Interviewer: The target is a PD(D/E)XK endonuclease domain-containing protein: MTYDPAIVGRYGKLVELWATDRYPLTLDYPVVDELKFDASDEDRRPWDVKGSMVNSVRPTFKFWENQHETLGDADGGYALVWYRAEGREITVVSSWTVRARDLEITNWTNPGEAHHRSHSREAQIPARELHIDN

The starting binder is a nanobody: QVQLVESGGGLVQPGGSLRLSCAASGFTVSEYAMTWVRQAPGKGPEWIAVILPDDTIIRTDSTKGRFTISRDNAKNTLYLQMTSLKPEDTALYYCAKSSGGGIRIDYRGPGTQVTVSS

Predicted complex (target, then binder):
Amino acid sequence: MTYDPAIVGRYGKLVELWATDRYPLTLDYPVVDELKFDASDEDRRPWDVKGSMVNSVRPTFKFWENQHETLGDADGGYALVWYRAEGREITVVSSWTVRARDLEITNWTNPGEAHHRSHSREAQIPARELHIDN
Amino acid sequence: QVQLVESGGGLVQPGGSLRLSCAASGFTVSEYAMTWVRQAPGKGPEWIAVILPDDTIIRTDSTKGRFTISRDNAKNTLYLQMTSLKPEDTALYYCAKSSGGGIRIDYRGPGTQVTVSS
């Protein structure tokens, strides 16, 4: 195993904590159409928090088509966090939000054989293409 | 009663180092997320780093790794080690305690002034 699963799961939690403190979101794990999301906004719309590590040459954000469609229908969105990780800490490089209806995703593909039980297509978008200059 | 008292600020030349301390009383620092924040004149507050009860850290990229948060649980004290200081680091630095299981701040100290002047 190249990564410790407990450490990787910890980065996701840190990103969720940071984003829901930064933006007016509540980390309450709402369920919409049997799909679980990370947070709700002040109008109870669902939001997902996504992190992308800058440790690679081309960091990406990964999306699931079923979640994206559900967020769009509910007028919810994403909090996107671009971060660097070292051991037990993260450094937040940038973060922003985008409503799902404002994010057009056209490169949906079936997941590979390791994900043959997935109920949804996936897309990976380079983080630089989604980055909004702050 | 919750109290946070910062110390260690002062006047320092560019390139210098300072270690800020935040002595806490009325609660146990290791049980809460603890945060360093700075505020320069005429600007809004800027968080720098937070350390969680399990010693994980979230930090800002804006200080480019020059600042390190830590704590000493036996002394109930939070620290900020600052190196390679620059004039733009001039600010009031204060520590803060979270309200509970998250990182949202519920109490802050009065702060200690750091002035970096050539």

Where do they meet?

Designer: Nanobody Ile57 and Arg59 in CDR2, with framework Asp61, form backbone hydrogen bonds along target Arg88 to Val92. Arg59 and Asp61 also form salt bridges to target Glu89 and Arg84. On the target's helical surface, nanobody Trp47, Thr56, Ile58 and Ile103 cover Leu14, Leu17 and Trp18. All structures and outcomes here are computed, not measured.

Interviewer: What happens with valine in place of Ile58 and leucine in place of Ile103?

Designer: Ile58 rests against target Leu14, Trp18 and Ile90, and Ile103 in CDR3 against target Leu17 and Asp21. The mutant ranks worse than the start and has no reliable pose. Side-chain shape may matter, but either mutation could be responsible.

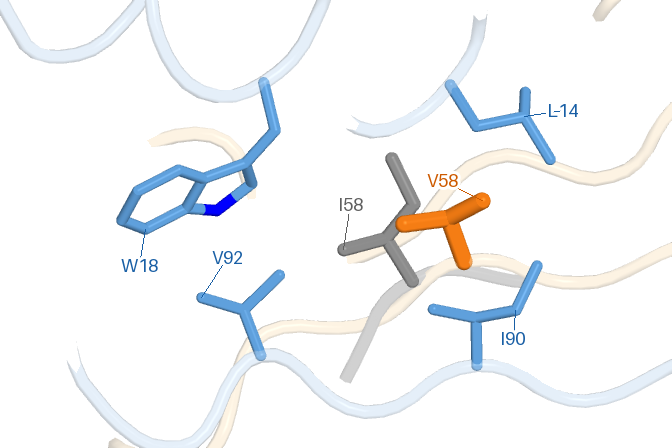
Valine in place of Ile58, with the old side chain gray, the new orange, and target Leu14, Trp18, Ile90 and Val92 blue. In every panel, a dashed line is a polar contact in that particular model; the discussion ignores those that don't recur across predictions.

Interviewer: And tyrosine in place of Leu52?

Designer: This CDR2 leucine grazes target Leu14 and Leu17. The mutant is predicted to bind better and becomes the running best. The larger ring presses against both leucines, which probably helps. Nanobody Gly101 and Gly102 gain backbone hydrogen bonds to target Asp21, though Asp54 loses its salt bridge to target Arg10.

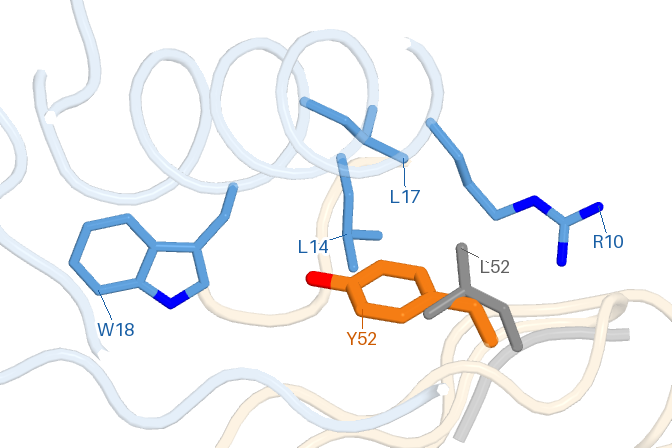
Tyrosine in place of Leu52, with target Arg10, Leu14, Leu17 and Trp18.

Interviewer: What about tyrosine in place of Gly100?

Designer: Gly100 in CDR3 brushes target Leu17 and Asp21. This ranks worse than the running best. The ring finds no lasting partner, and nanobody Tyr52 loses its packing against target Leu14, suggesting that the bulk shifts the fit.

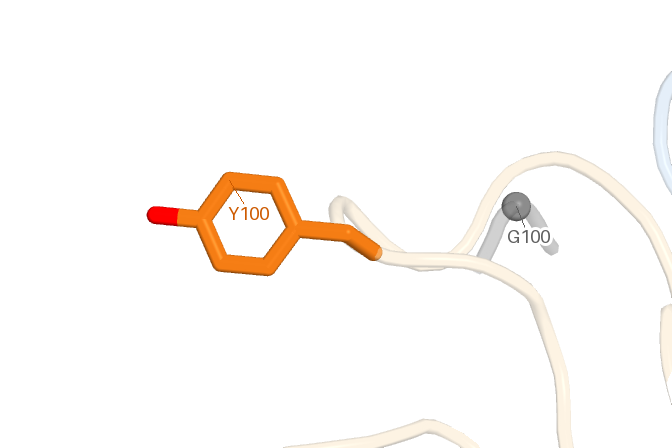
Tyrosine in place of Gly100, with the old binder overlaid on the new pose and no target residue close enough to draw.

Interviewer: Aspartate in place of Thr56?

Designer: Thr56 lies against target Leu14 and Arg88. The mutant ranks far worse. No dependable pose emerges, so contacts cannot explain why.

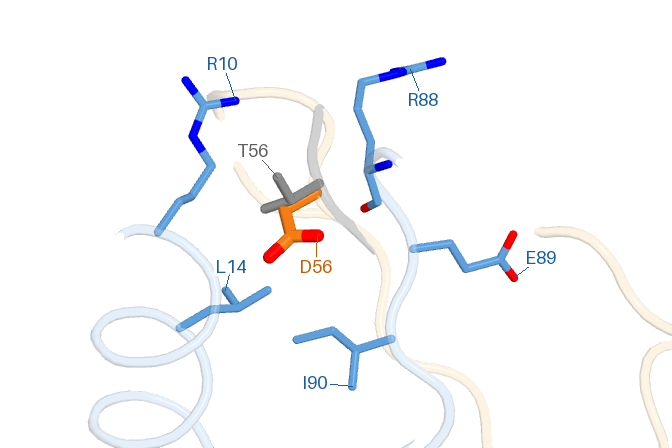
Aspartate in place of Thr56, overlaid on the earlier pose, with target Arg10, Leu14 and Arg88.

Interviewer: Suppose aspartate in place of Thr56 comes with leucine in place of Tyr52?

Designer: The threonine meets target Leu14 and Arg88, and the tyrosine target Leu14 and Leu17. This pair is predicted to bind better and becomes the running best. Asp56 keeps the Leu14 contact and forms a salt bridge with Arg88, while nanobody Thr60 settles against target Trp18. Since the same aspartate fares so poorly alongside Tyr52, it may need the smaller leucine to leave it room.

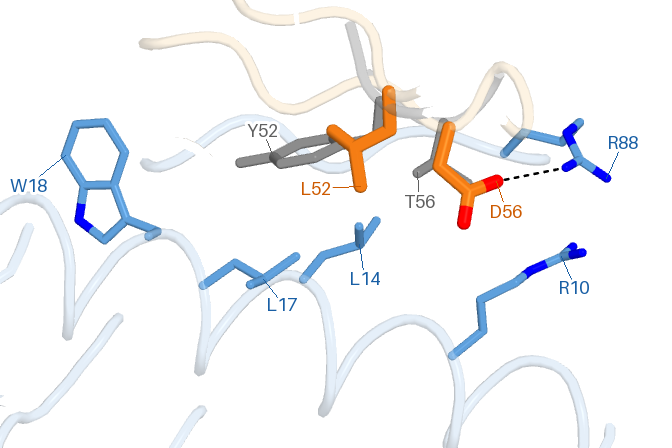
Aspartate in place of Thr56 and leucine in place of Tyr52, with target Leu14, Leu17 and Arg88.

Interviewer: How does threonine in place of Gly102 fare?

Designer: Gly102 in CDR3 skims target Leu17. The ranking is about the same, so glycine stays. Threonine also only skims Leu17, apparently burying little extra surface.

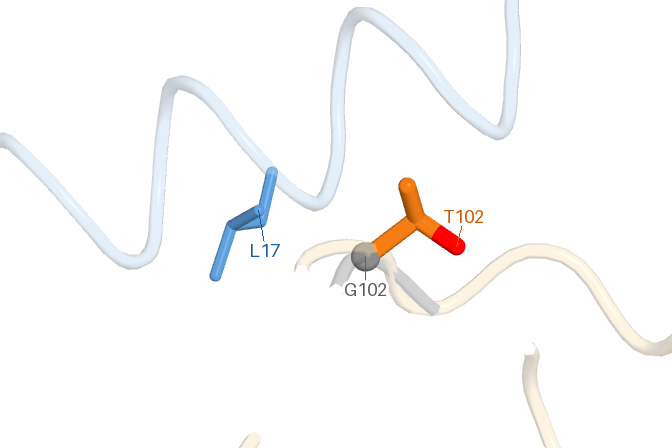
Threonine in place of Gly102, with target Leu17.

Interviewer: Glycine in place of Asp55?

Designer: Asp55 in CDR2 has only glancing contact with target Arg88. Predicted binding hardly changes. Glycine is just as peripheral, and nanobody Asp54 gains a salt bridge to Arg88, so the side chain at 55 seems dispensable.

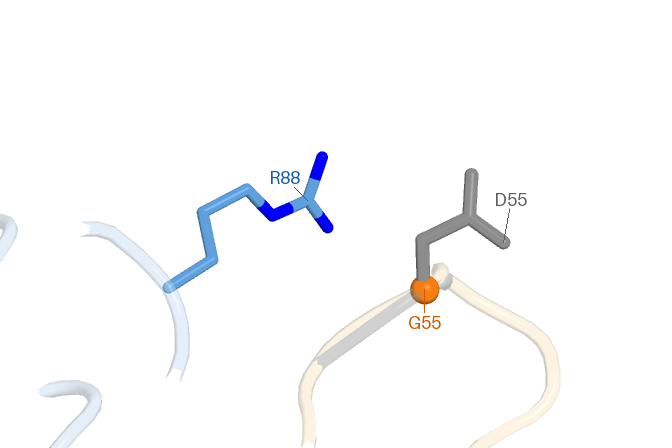
Glycine in place of Asp55, with target Arg88.

Interviewer: And glycine in place of Leu52?

Designer: Leu52 only grazes target Leu14 and Leu17. The mutant is predicted to bind far worse. Glycine still brushes Leu17, but nanobody Ile57 and Arg104 lose hydrogen bonds to the backbones of target Arg88 and Thr20, while framework Thr35 and Trp47 reach target Asp21. The leucine may be a spacer that keeps the binder oriented.

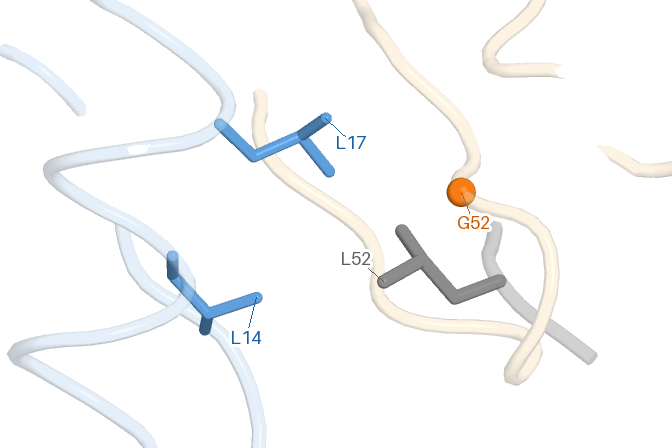
Glycine in place of Leu52, with target Leu14 and Leu17.

Interviewer: What of leucine in place of Ile57?

Designer: Ile57 pairs its backbone with target Arg88 and Ile90 and leans on Glu89. Leucine ranks worse. It keeps all those contacts, so they do not explain the drop. Isoleucine's branching near the backbone may better suit a strand.

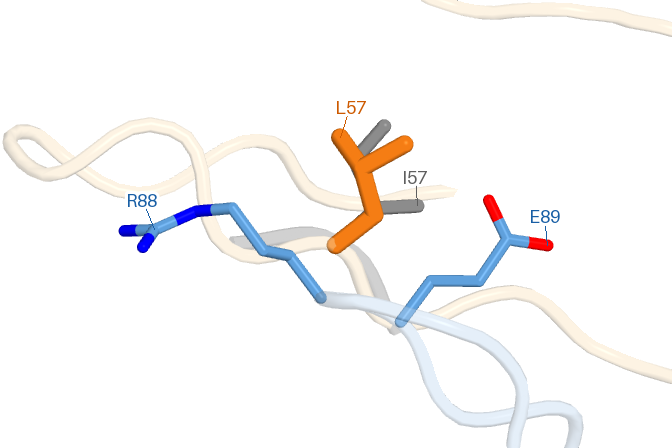
Leucine in place of Ile57, with target Arg88 and Glu89.

Interviewer: Asparagine in place of Arg104?

Designer: Arg104 in CDR3 donates hydrogen bonds to the backbone of target Thr20 and Leu25. Predicted binding is worse. Asparagine merely brushes target Asp21 and is probably too short to reach those backbone groups.

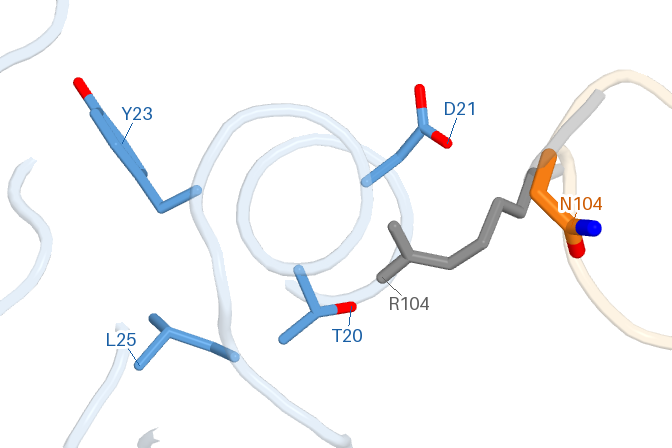
Asparagine in place of Arg104, with target Thr20, Asp21, Tyr23 and Leu25.

Interviewer: What about serine in place of Asp56?

Designer: Asp56 touches target Leu14 and pairs with target Arg88. The mutant ranks about level with the running best. Serine keeps the Leu14 contact and hydrogen-bonds to target Arg10, perhaps offsetting the lost salt bridge.

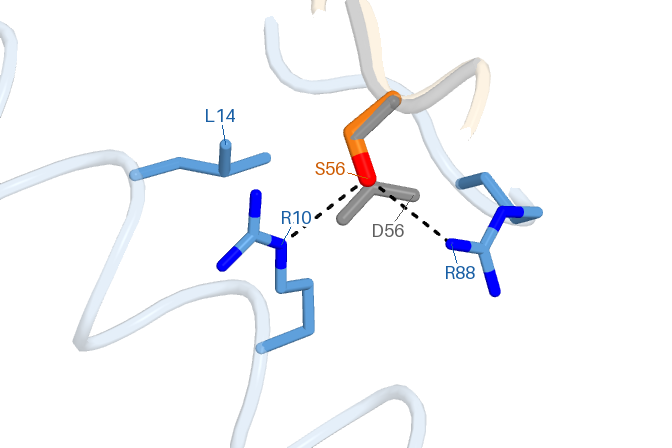
Serine in place of Asp56, with target Arg10, Leu14 and Arg88.

Interviewer: Glutamate in place of Asp55?

Designer: Asp55 sits at the fringe of target Arg88. There is little change in rank. Glutamate carries the same charge and still only grazes Arg88, so its extra length seems to add nothing.

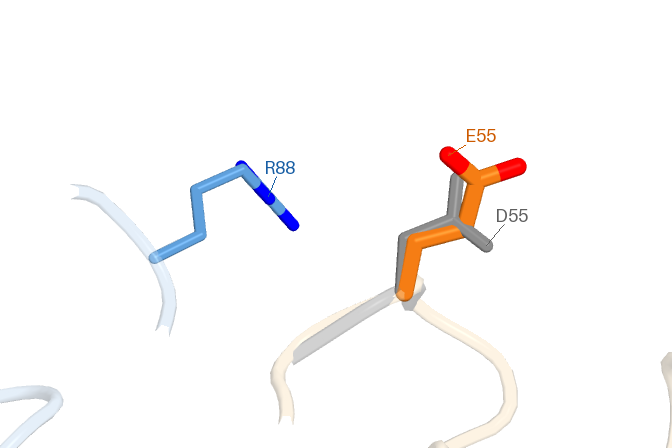
Glutamate in place of Asp55, with target Arg88.

Interviewer: How about alanine in place of Asp56, with histidine in place of Arg104?

Designer: Asp56 contacts target Leu14 and Arg88, and Arg104 the backbone of target Thr20 and Leu25. The pair is predicted to bind about equally well. Alanine retains Leu14, while histidine just brushes target Asp21. Nanobody Asp54 takes up a salt bridge with Arg88, which may compensate, though the mutations' effects cannot be separated.

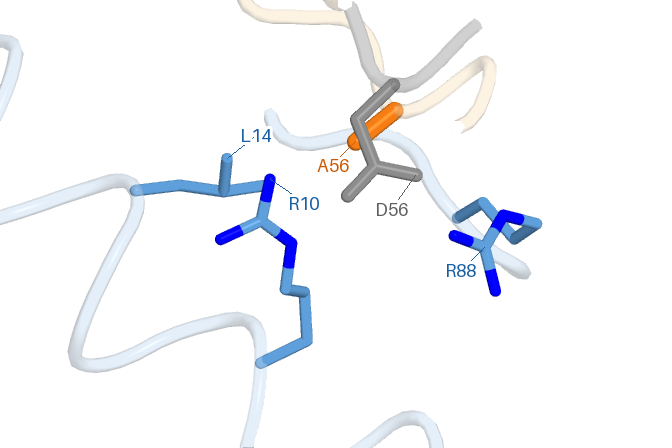
Alanine in place of Asp56, with target Arg10, Leu14 and Arg88.

Interviewer: And serine in place of Asp56, with proline in place of Ser99?

Designer: Asp56 meets target Leu14 and Arg88, whereas Ser99 in CDR3 has no consistent partner. The ranking is essentially unchanged. The new serine rests on Leu14 and proline makes no stable target contact, so the loop seems to tolerate its rigidity.

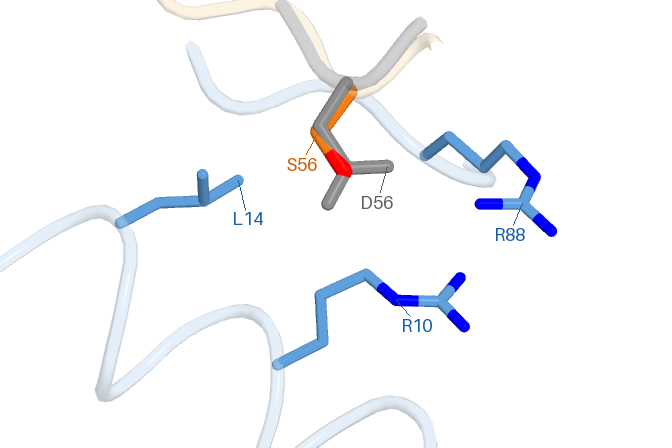
Serine in place of Asp56, with target Arg10, Leu14 and Arg88.

Interviewer: Asparagine in place of Ile105?

Designer: Ile105 in CDR3 lightly touches target Asp21. This mutant ranks about the same. Asparagine has no persistent target contact, suggesting that the position contributes little.

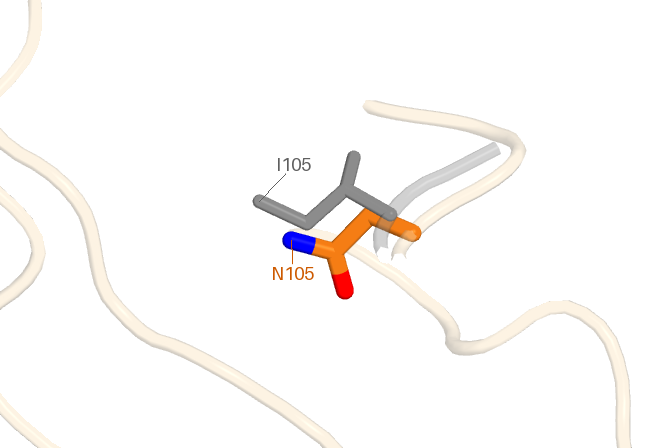
Asparagine in place of Ile105, with no target residue close enough to draw.

Interviewer: What does tyrosine in place of Arg104 do?

Designer: The arginine reaches the backbone of target Thr20 and Leu25. With tyrosine, predicted binding is far worse. There is no trustworthy pose to inspect, but a large, rigid ring may fit poorly where the flexible arginine lies.

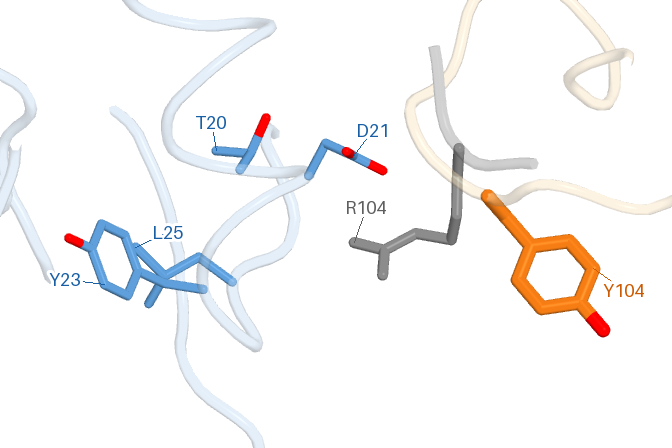
Tyrosine in place of Arg104, overlaid on the earlier pose, with target Thr20, Asp21, Tyr23 and Leu25.

Interviewer: Valine in place of Asp56, with methionine in place of Ile57?

Designer: Asp56 engages target Leu14 and Arg88, and Ile57 runs along target Arg88 to Ile90. The mutant ranks far worse. Methionine preserves the backbone pairing, and valine touches Leu14 and Arg88 without a salt bridge. Nanobody Arg104 loses its bond to target Thr20. Replacing the isoleucine may again be costly, but neither mutation is isolated.

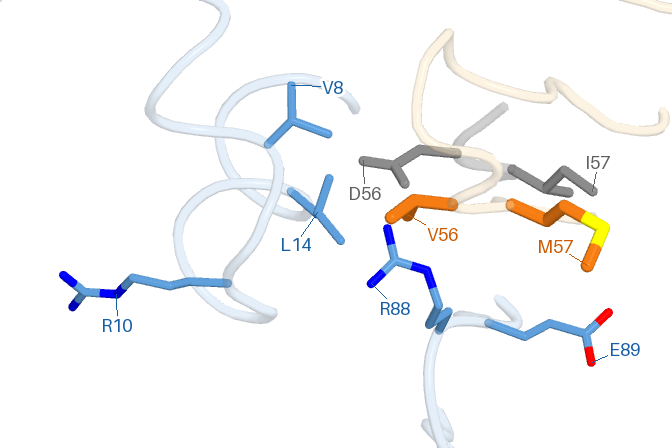
Valine in place of Asp56 and methionine in place of Ile57, with target Leu14, Arg88 and Glu89.

Interviewer: And phenylalanine in place of Asp56, with arginine in place of Ile103?

Designer: Asp56 contacts target Leu14 and Arg88, and Ile103 target Leu17 and Asp21. This pair is predicted to bind worse. Phenylalanine spreads over target Ile7, Arg10, Leu14 and Arg88, but arginine only skims target Thr20, Asp21 and Leu27. Lost hydrophobic packing against Leu17 is a plausible cost, although either mutation could contribute.

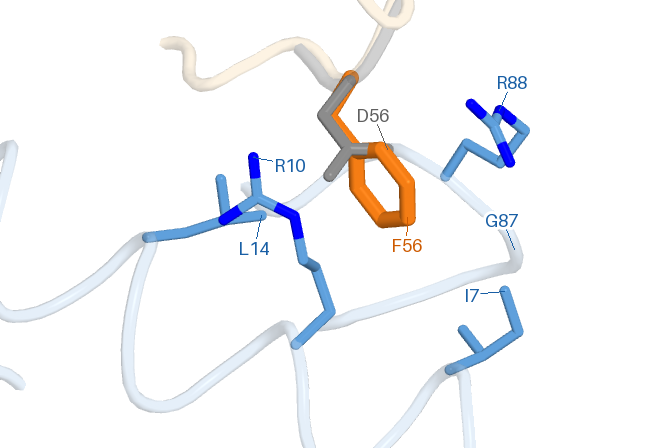
Phenylalanine in place of Asp56, with target Ile7, Arg10, Leu14 and Arg88.

Interviewer: Which design is best overall?

Designer: The one whose only difference from the start is aspartate in place of Thr56: QVQLVESGGGLVQPGGSLRLSCAASGFTVSEYAMTWVRQAPGKGPEWIAVILPDDDIIRTDSTKGRFTISRDNAKNTLYLQMTSLKPEDTALYYCAKSSGGGIRIDYRGPGTQVTVSS

It is predicted to bind far better than the start, with moderate confidence in the modelled interface.

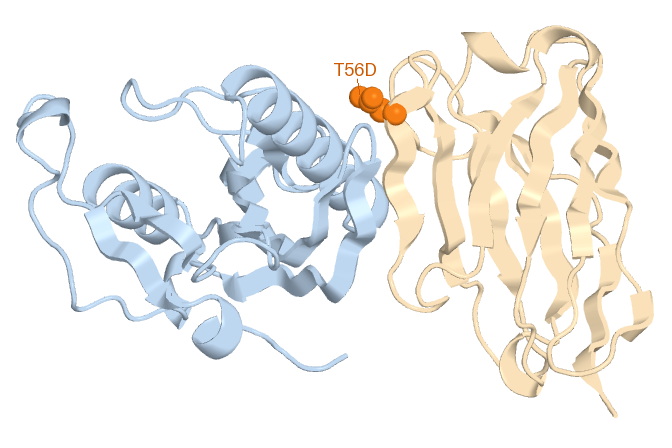
The final complex, with the target pale blue, the binder pale orange and binder Asp56 as orange spheres.

Interviewer: So what does this target want from a binder?

Designer: The predictions favor backbone pairing with the target strand through nanobody Ile57, Arg59 and Asp61, supported by salt bridges to target Glu89 and Arg84. They also favor hydrophobic cover for target Leu14, Leu17 and Trp18, supplied by nanobody Trp47, Ile58 and Ile103.

At binder position 56 they favor aspartate facing target Arg88, provided 52 is leucine, and serine does about as well. At 104, arginine reaches the target backbone, though histidine is tolerated alongside Ala56. Positions 55, 99, 102 and 105 accept the mutations tried, without gain.

The predictions argue against glycine at 52, Tyr52 together with Asp56, leucine at 57, tyrosine at 100, and asparagine or tyrosine at 104. Paired mutations that replace Ile57, Ile58 or Ile103 also rank worse, so keeping those isoleucines is the safer choice.